# Side-chain replacements in a minibinder against archaeal Alba

The target is the archaeal DNA/RNA-binding protein Alba.

Target sequence: MSDTETSETPETPKEKTPPKKDQNVIYVGNKPPMSYVMAVITGFNMGDTNEVTLKARGRAISTAVDVAEIVRNRFFKDAETTNIAIGTEQITPREGGNPRNVSTMEITLRKD

Starting binder: DEDDARLKAILLRVLERLISEEKLDDEMREQARKIYRLLKNHKFSREQLEIYADIVAYMIEEFLKQIAEEEEEEEQ

All structures here are models, and every effect on binding is a prediction rather than a measurement.

## The edge at target Asn45 and Met46

Trial 1 makes the binder replacements Phe44→Met and Gln48→Asn. Phe44, in a loop, rests on target Met46, while Gln48 in helix 3 lies against target Asn45 and forms hydrogen bonds with it that involve backbone atoms. The pair is predicted to be strongly deleterious. No reliable binding position emerges. Asn may be too short to keep those bonds, though the two effects cannot be separated.

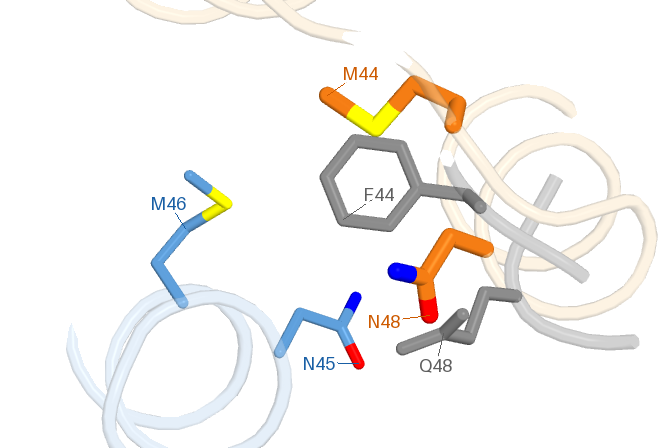
Gln48→Asn and Phe44→Met near target Asn45 and Met46, with old side chains in gray, new ones in orange and target residues in blue. Only one of the repeated predictions is pictured each time, with dashes for its possible hydrogen bonds; the text counts only contacts that most of the models share.

Trial 2 tries Ile35→Leu and Leu38→Ile in binder helix 2, where the old residues contact target Met38 and Met46, respectively. This variant is superior by the score and becomes the running best, so both replacements carry forward. Leu35 only grazes target Met38, but Ile38 reaches target Thr42 as well as Met46, and binder Gln31 gains contact with target Ser35. Size and hydrophobicity are unchanged, so the benefit probably comes from shape.

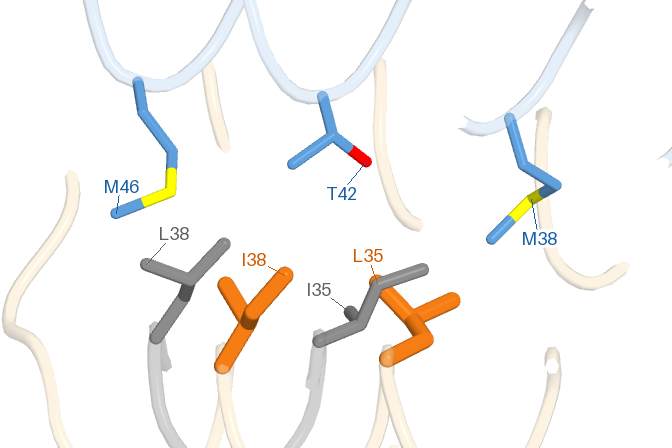
Leu38→Ile and Ile35→Leu beside target Met38, Thr42 and Met46.

## Helix 3 and the patch around target Arg74 and Phe75

Trial 3 combines Asp54→Phe with Tyr58→Gly. Binder Asp54 sits against target Phe75, and Tyr58 spreads across target Met34, Val37, Ile70, Arg74 and Phe75. The result is far inferior by the score, and the binder cannot be placed with confidence. Glycine removes a broad packing surface and tends to destabilize helices, which a new ring at 54 apparently cannot offset.

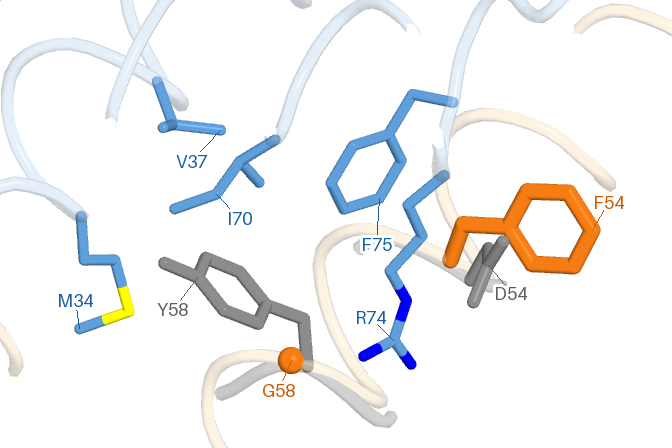
Tyr58→Gly and Asp54→Phe, overlaid on the earlier design's pose, with target Met34, Val37, Ile70, Arg74 and Phe75.

In trial 4, the replacements are His42→Asn, at a binder loop residue touching target Met46, and Tyr58→Leu on the same patch as before. Together they are predicted to be deleterious. Asn42 hardly reaches Met46, and Leu58 keeps target Met34, Arg74 and Phe75 but loses Val37 and Ile70. Binder Glu27 also drops its hydrogen bond to target Ser35. Leucine has suitable chemistry but probably covers too little of the patch.

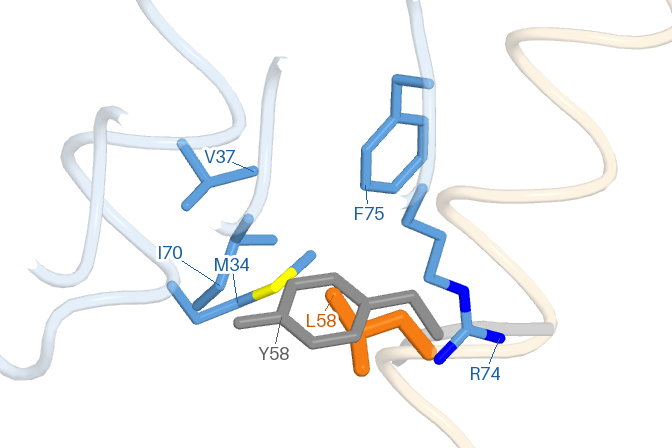
Tyr58→Leu among target Met34, Val37, Ile70, Arg74 and Phe75.

Trial 5 pairs Tyr52→Lys with Asp54→Ile, at binder positions that lean on target Asn45 and Phe75, respectively. The predicted effect is strongly deleterious, with no dependable model of the complex. Trading a ring for a flexible, charged chain could cost packing, and removing an acid near target Arg74 could cost attraction, but neither idea can be checked here.

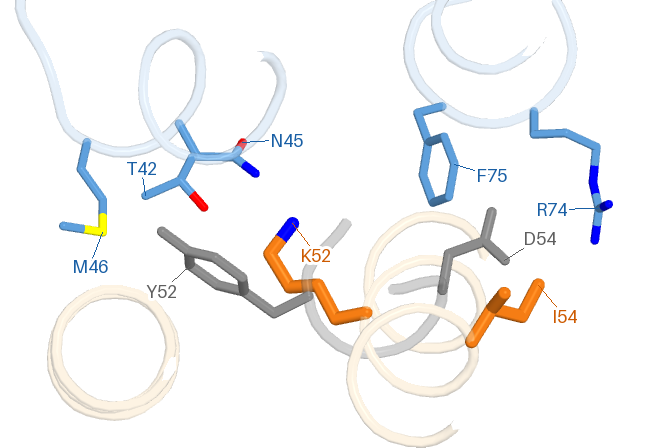
Tyr52→Lys and Asp54→Ile near target Thr42, Asn45, Met46, Arg74 and Phe75.

Trial 6 introduces Tyr52→Ile and Glu61→Ser. Binder Tyr52 contacts target Asn45, and Glu61 forms a salt bridge with target Arg74. By the score, this variant is inferior by a wide margin. The binder docks differently, with Ile52 now on target Phe75 and Ser61 lacking a stable partner. The ring and the salt bridge may both help hold helix 3 in register.

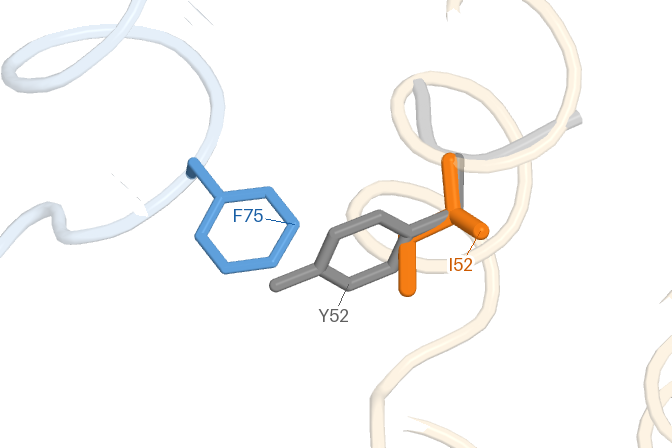
Tyr52→Ile and target Phe75, with the old binder overlaid on the new pose.

## The face around target Met34 and Met38

Trial 7 makes Gln31→Asp and Tyr58→Glu. Binder Gln31 touches target Ser35 and Met38, while Tyr58 covers the patch from target Met34 to Phe75. The combination is predicted to be highly deleterious. Asp31 adds a hydrogen bond to Ser35. Glu58 keeps Met34 and forms a salt bridge with target Arg74, but gives up Val37, Ile70 and Phe75. Binder Met28 loses target Met34, and binder Lys34 approaches the like-charged target Lys31. A salt bridge seems a poor exchange for the ring's packing.

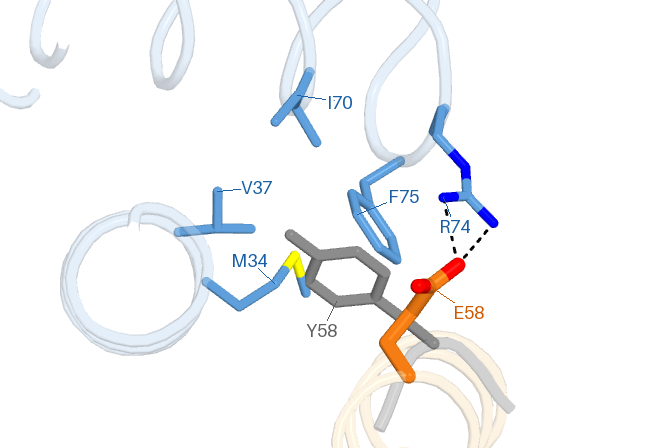
Tyr58→Glu facing target Met34, Val37, Ile70, Arg74 and Phe75.

Trial 8 repeats Gln31→Asp, now with Ile55→Leu. Binder Ile55 nestles among target Met38, Ile41 and Phe75. This pair is predicted to be beneficial, and both replacements enter the running best. Asp31 hydrogen-bonds to target Ser35, which binder Glu27 no longer does, and touches target Met34 as well as Met38. Binder Lys34 also settles on Met38. Leu55 keeps the same partners, perhaps with a better fit, and leucine favors a helix more than isoleucine does. The credit cannot be divided, but the contrast points to Glu58 as the problem in trial 7.

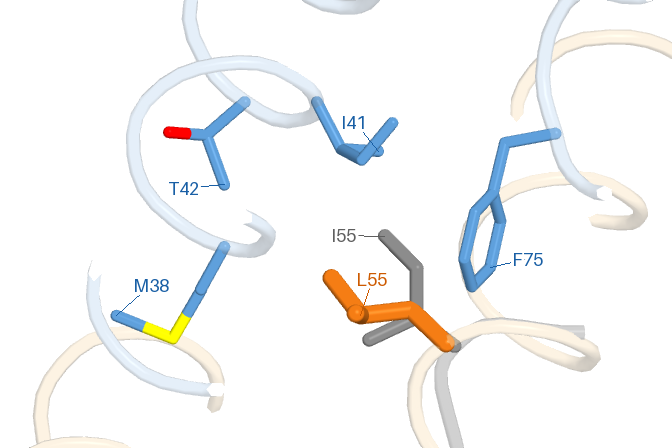
Ile55→Leu amid target Met38, Ile41, Thr42 and Phe75.

Trial 9 tests Phe44→Met, at the binder's loop contact with target Met46, alongside Leu55→Phe in the hydrophobic cluster just described. The variant is predicted to be neutral, so the running best stands. Met44 still contacts Met46, and Phe55 extends to target Met34 and Val37. However, binder Ile38 loses target Thr42 and Met46, and binder Met59 loses target Met38, so gains and losses may cancel. That Met44 is tolerated here casts suspicion on Asn48 in trial 1, although the background differs.

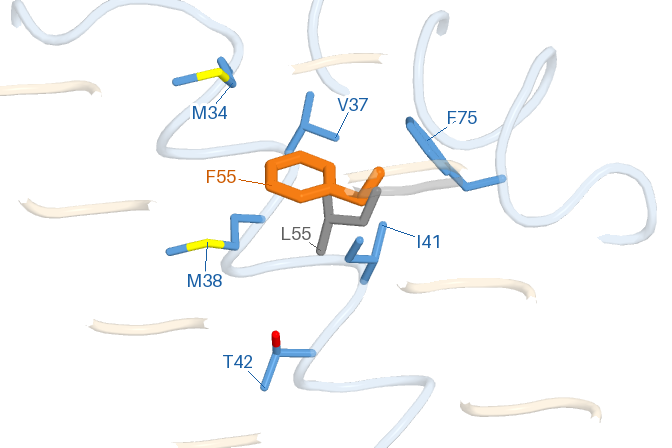
Leu55→Phe with target Met34, Val37, Met38, Ile41, Thr42 and Phe75.

Trial 10 brings Glu27→Thr and Met59→Ile. Binder Glu27 lies against target Lys31, and Met59 spans target Met34 and Met38. The score shows no real difference from the running best, and neither replacement is kept. Thr27 merely brushes target Pro32 and Ser35, while Ile59 retains only Met34. The lost contacts appear to contribute little.

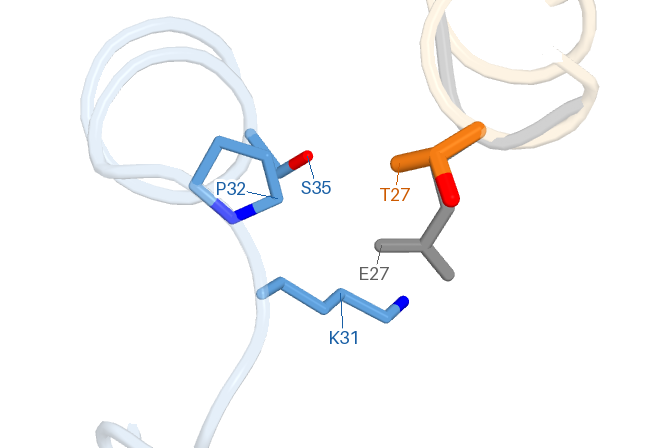
Glu27→Thr near target Lys31, Pro32 and Ser35.

Trial 11 revisits those contacts with Glu27→Gln and Met59→Val. Again the predicted effect is neutral, leaving the running best unchanged. Gln27 stays on target Lys31, and Val59 on target Met34. Both trials suggest that binder position 27 needs no charge and that a shorter hydrophobic residue suffices at 59.

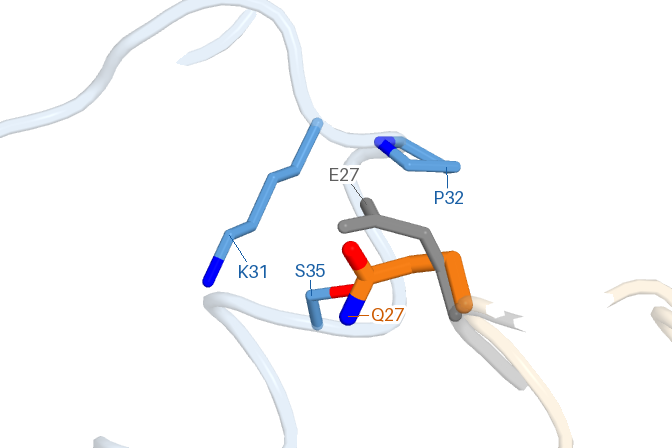
Glu27→Gln beside target Lys31, Pro32 and Ser35.

## Along helix 3 and across to helix 2

Trial 12 makes Ile51→Thr and Ala57→Glu. Binder Ile51 contacts target Asn45 and Phe76, whereas Ala57 scarcely meets target Arg74. The variant is about level by the score and is not adopted. Thr51 touches target Ile41, Phe75 and Phe76, and Glu57 remains at the fringe of Arg74. Binder Asp54 loses the salt bridge it has with Arg74 in the running best, and Gln48 loses a backbone hydrogen bond to Asn45. New packing, including binder Tyr52 on Ile41, may compensate.

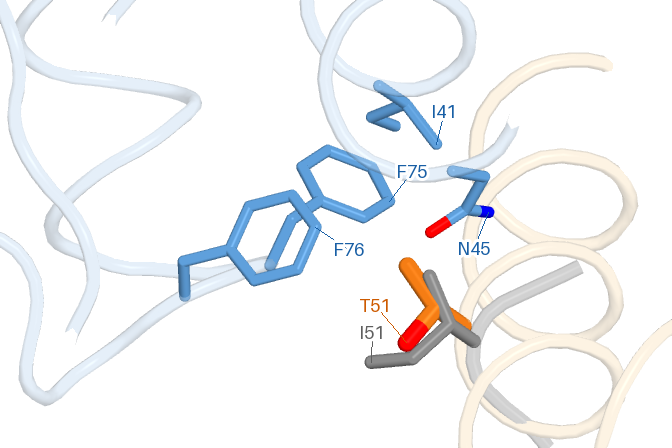
Ile51→Thr among target Ile41, Asn45, Phe75 and Phe76.

Trial 13 combines Asp31→Met and Tyr58→Gln. Binder Asp31 hydrogen-bonds to target Ser35 and touches Met34 and Met38, and Tyr58 occupies its usual patch. A large deleterious effect is predicted. Met31 keeps the packing but not the hydrogen bond, and Gln58 holds only target Met34 and Arg74. Every variant lacking Tyr58 also loses or cannot be shown to keep Val37 and Ile70, which suggests that the ring's reach matters.

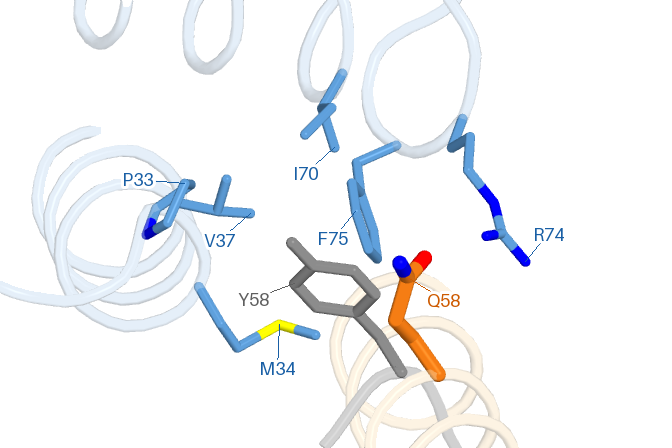
Tyr58→Gln with target Pro33, Met34, Val37, Ile70, Arg74 and Phe75.

In trial 14, Leu35→Phe accompanies Ile51→Met. Binder Leu35 only skims target Met38 and Thr42, and Ile51 sits on target Asn45 and Phe76. This design is inferior by the score. Phe35 now packs against Met38 and Thr42, and Met51 leaves Asn45 to touch target Ile41, Phe75 and Phe76. Binder Asp31 loses target Met34, and Gln48 loses a backbone hydrogen bond to Asn45. The bulkier residues may nudge the helices out of place, but the contacts offer no clear explanation.

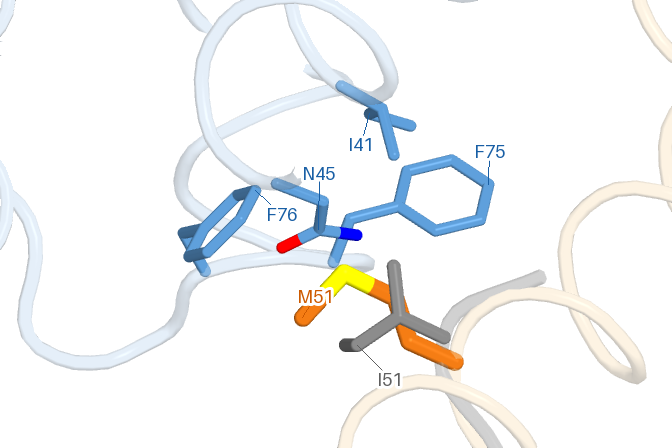
Ile51→Met with target Ile41, Asn45, Phe75 and Phe76, the old binder overlaid on the new pose.

Trial 15 makes Leu55→Ser and Met59→Glu. Binder Leu55 contacts target Met38, Ile41 and Phe75, and Met59 contacts target Met34 and Met38. The pair is predicted to be severely deleterious, and no trustworthy docking remains. Serine probably leaves a gap, while glutamate puts a charge against nonpolar methionines. All the tolerated residues at these positions are hydrophobic.

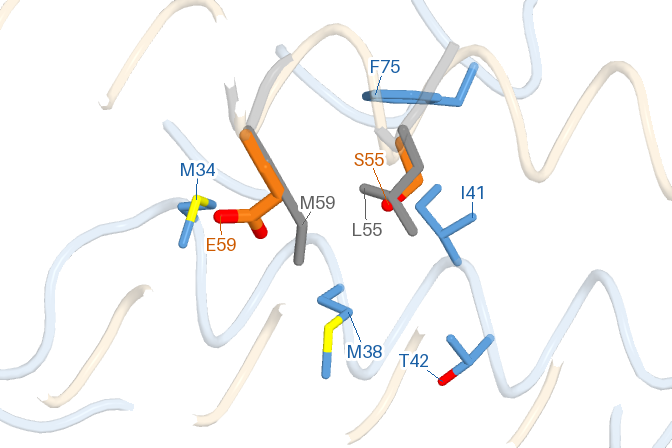
Leu55→Ser and Met59→Glu, overlaid on the earlier design's pose, with target Met34, Met38, Ile41, Thr42 and Phe75.

Trial 16 pairs Asp31→Gln, restoring the starting residue, with Glu61→Phe. Binder Asp31 contacts target Met34, Ser35 and Met38, and Glu61 pairs with target Arg74. The prediction is deleterious. Gln31 loses Met34 and the hydrogen bond to Ser35, which passes back to binder Glu27. Phe61 finds no lasting contact, and binder Asp54 also lets go of Arg74. Leaving that arginine without its acidic partners is a plausible cost, though the reversion may contribute.

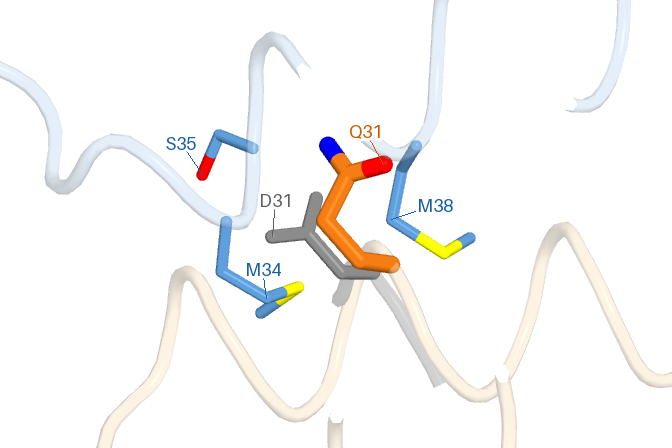
Asp31→Gln next to target Met34, Ser35 and Met38.

## What Alba wants from a binder

The best design overall comes from trial 8 and carries Gln31→Asp, Ile35→Leu, Leu38→Ile and Ile55→Leu. It is far superior to the start by the score, and its interface is modeled with confidence.

Final binder: DEDDARLKAILLRVLERLISEEKLDDEMREDARKLYRILKNHKFSREQLEIYADLVAYMIEEFLKQIAEEEEEEEQ

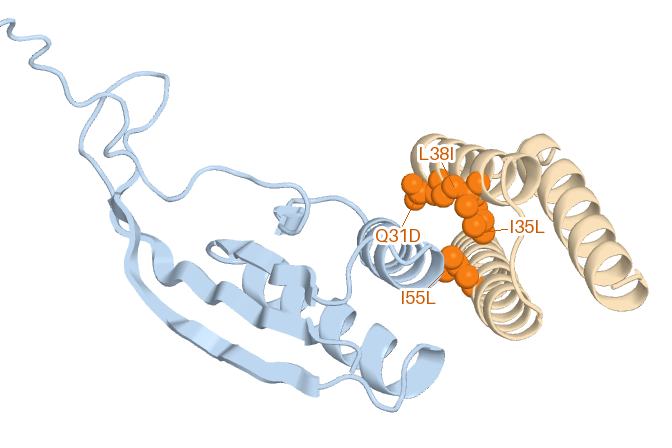
The final complex, with the target in pale blue, the binder in pale orange and side chains that differ from the start as orange spheres.

The predictions favor a hydrophobic center on binder helix 3: Tyr58 across target Met34, Val37, Ile70, Arg74 and Phe75, Leu or Phe at 55 against target Met38 and Ile41, and Met, Ile or Val at 59. Around it, they favor acids at binder positions 54 and 61 near target Arg74, Asp31 at target Ser35, Gln48 and Tyr52 at target Asn45, and Leu35 with Ile38 along helix 2. Binder positions 27, 44 and 57 look more forgiving.

They disfavor smaller or polar residues at 58, polar residues at 55 and 59, and added bulk at 35 and 51 together. Because the replacements come in pairs, each single-position preference is an inference. The predicted gains come from modest replacements that preserve the hydrophobic center.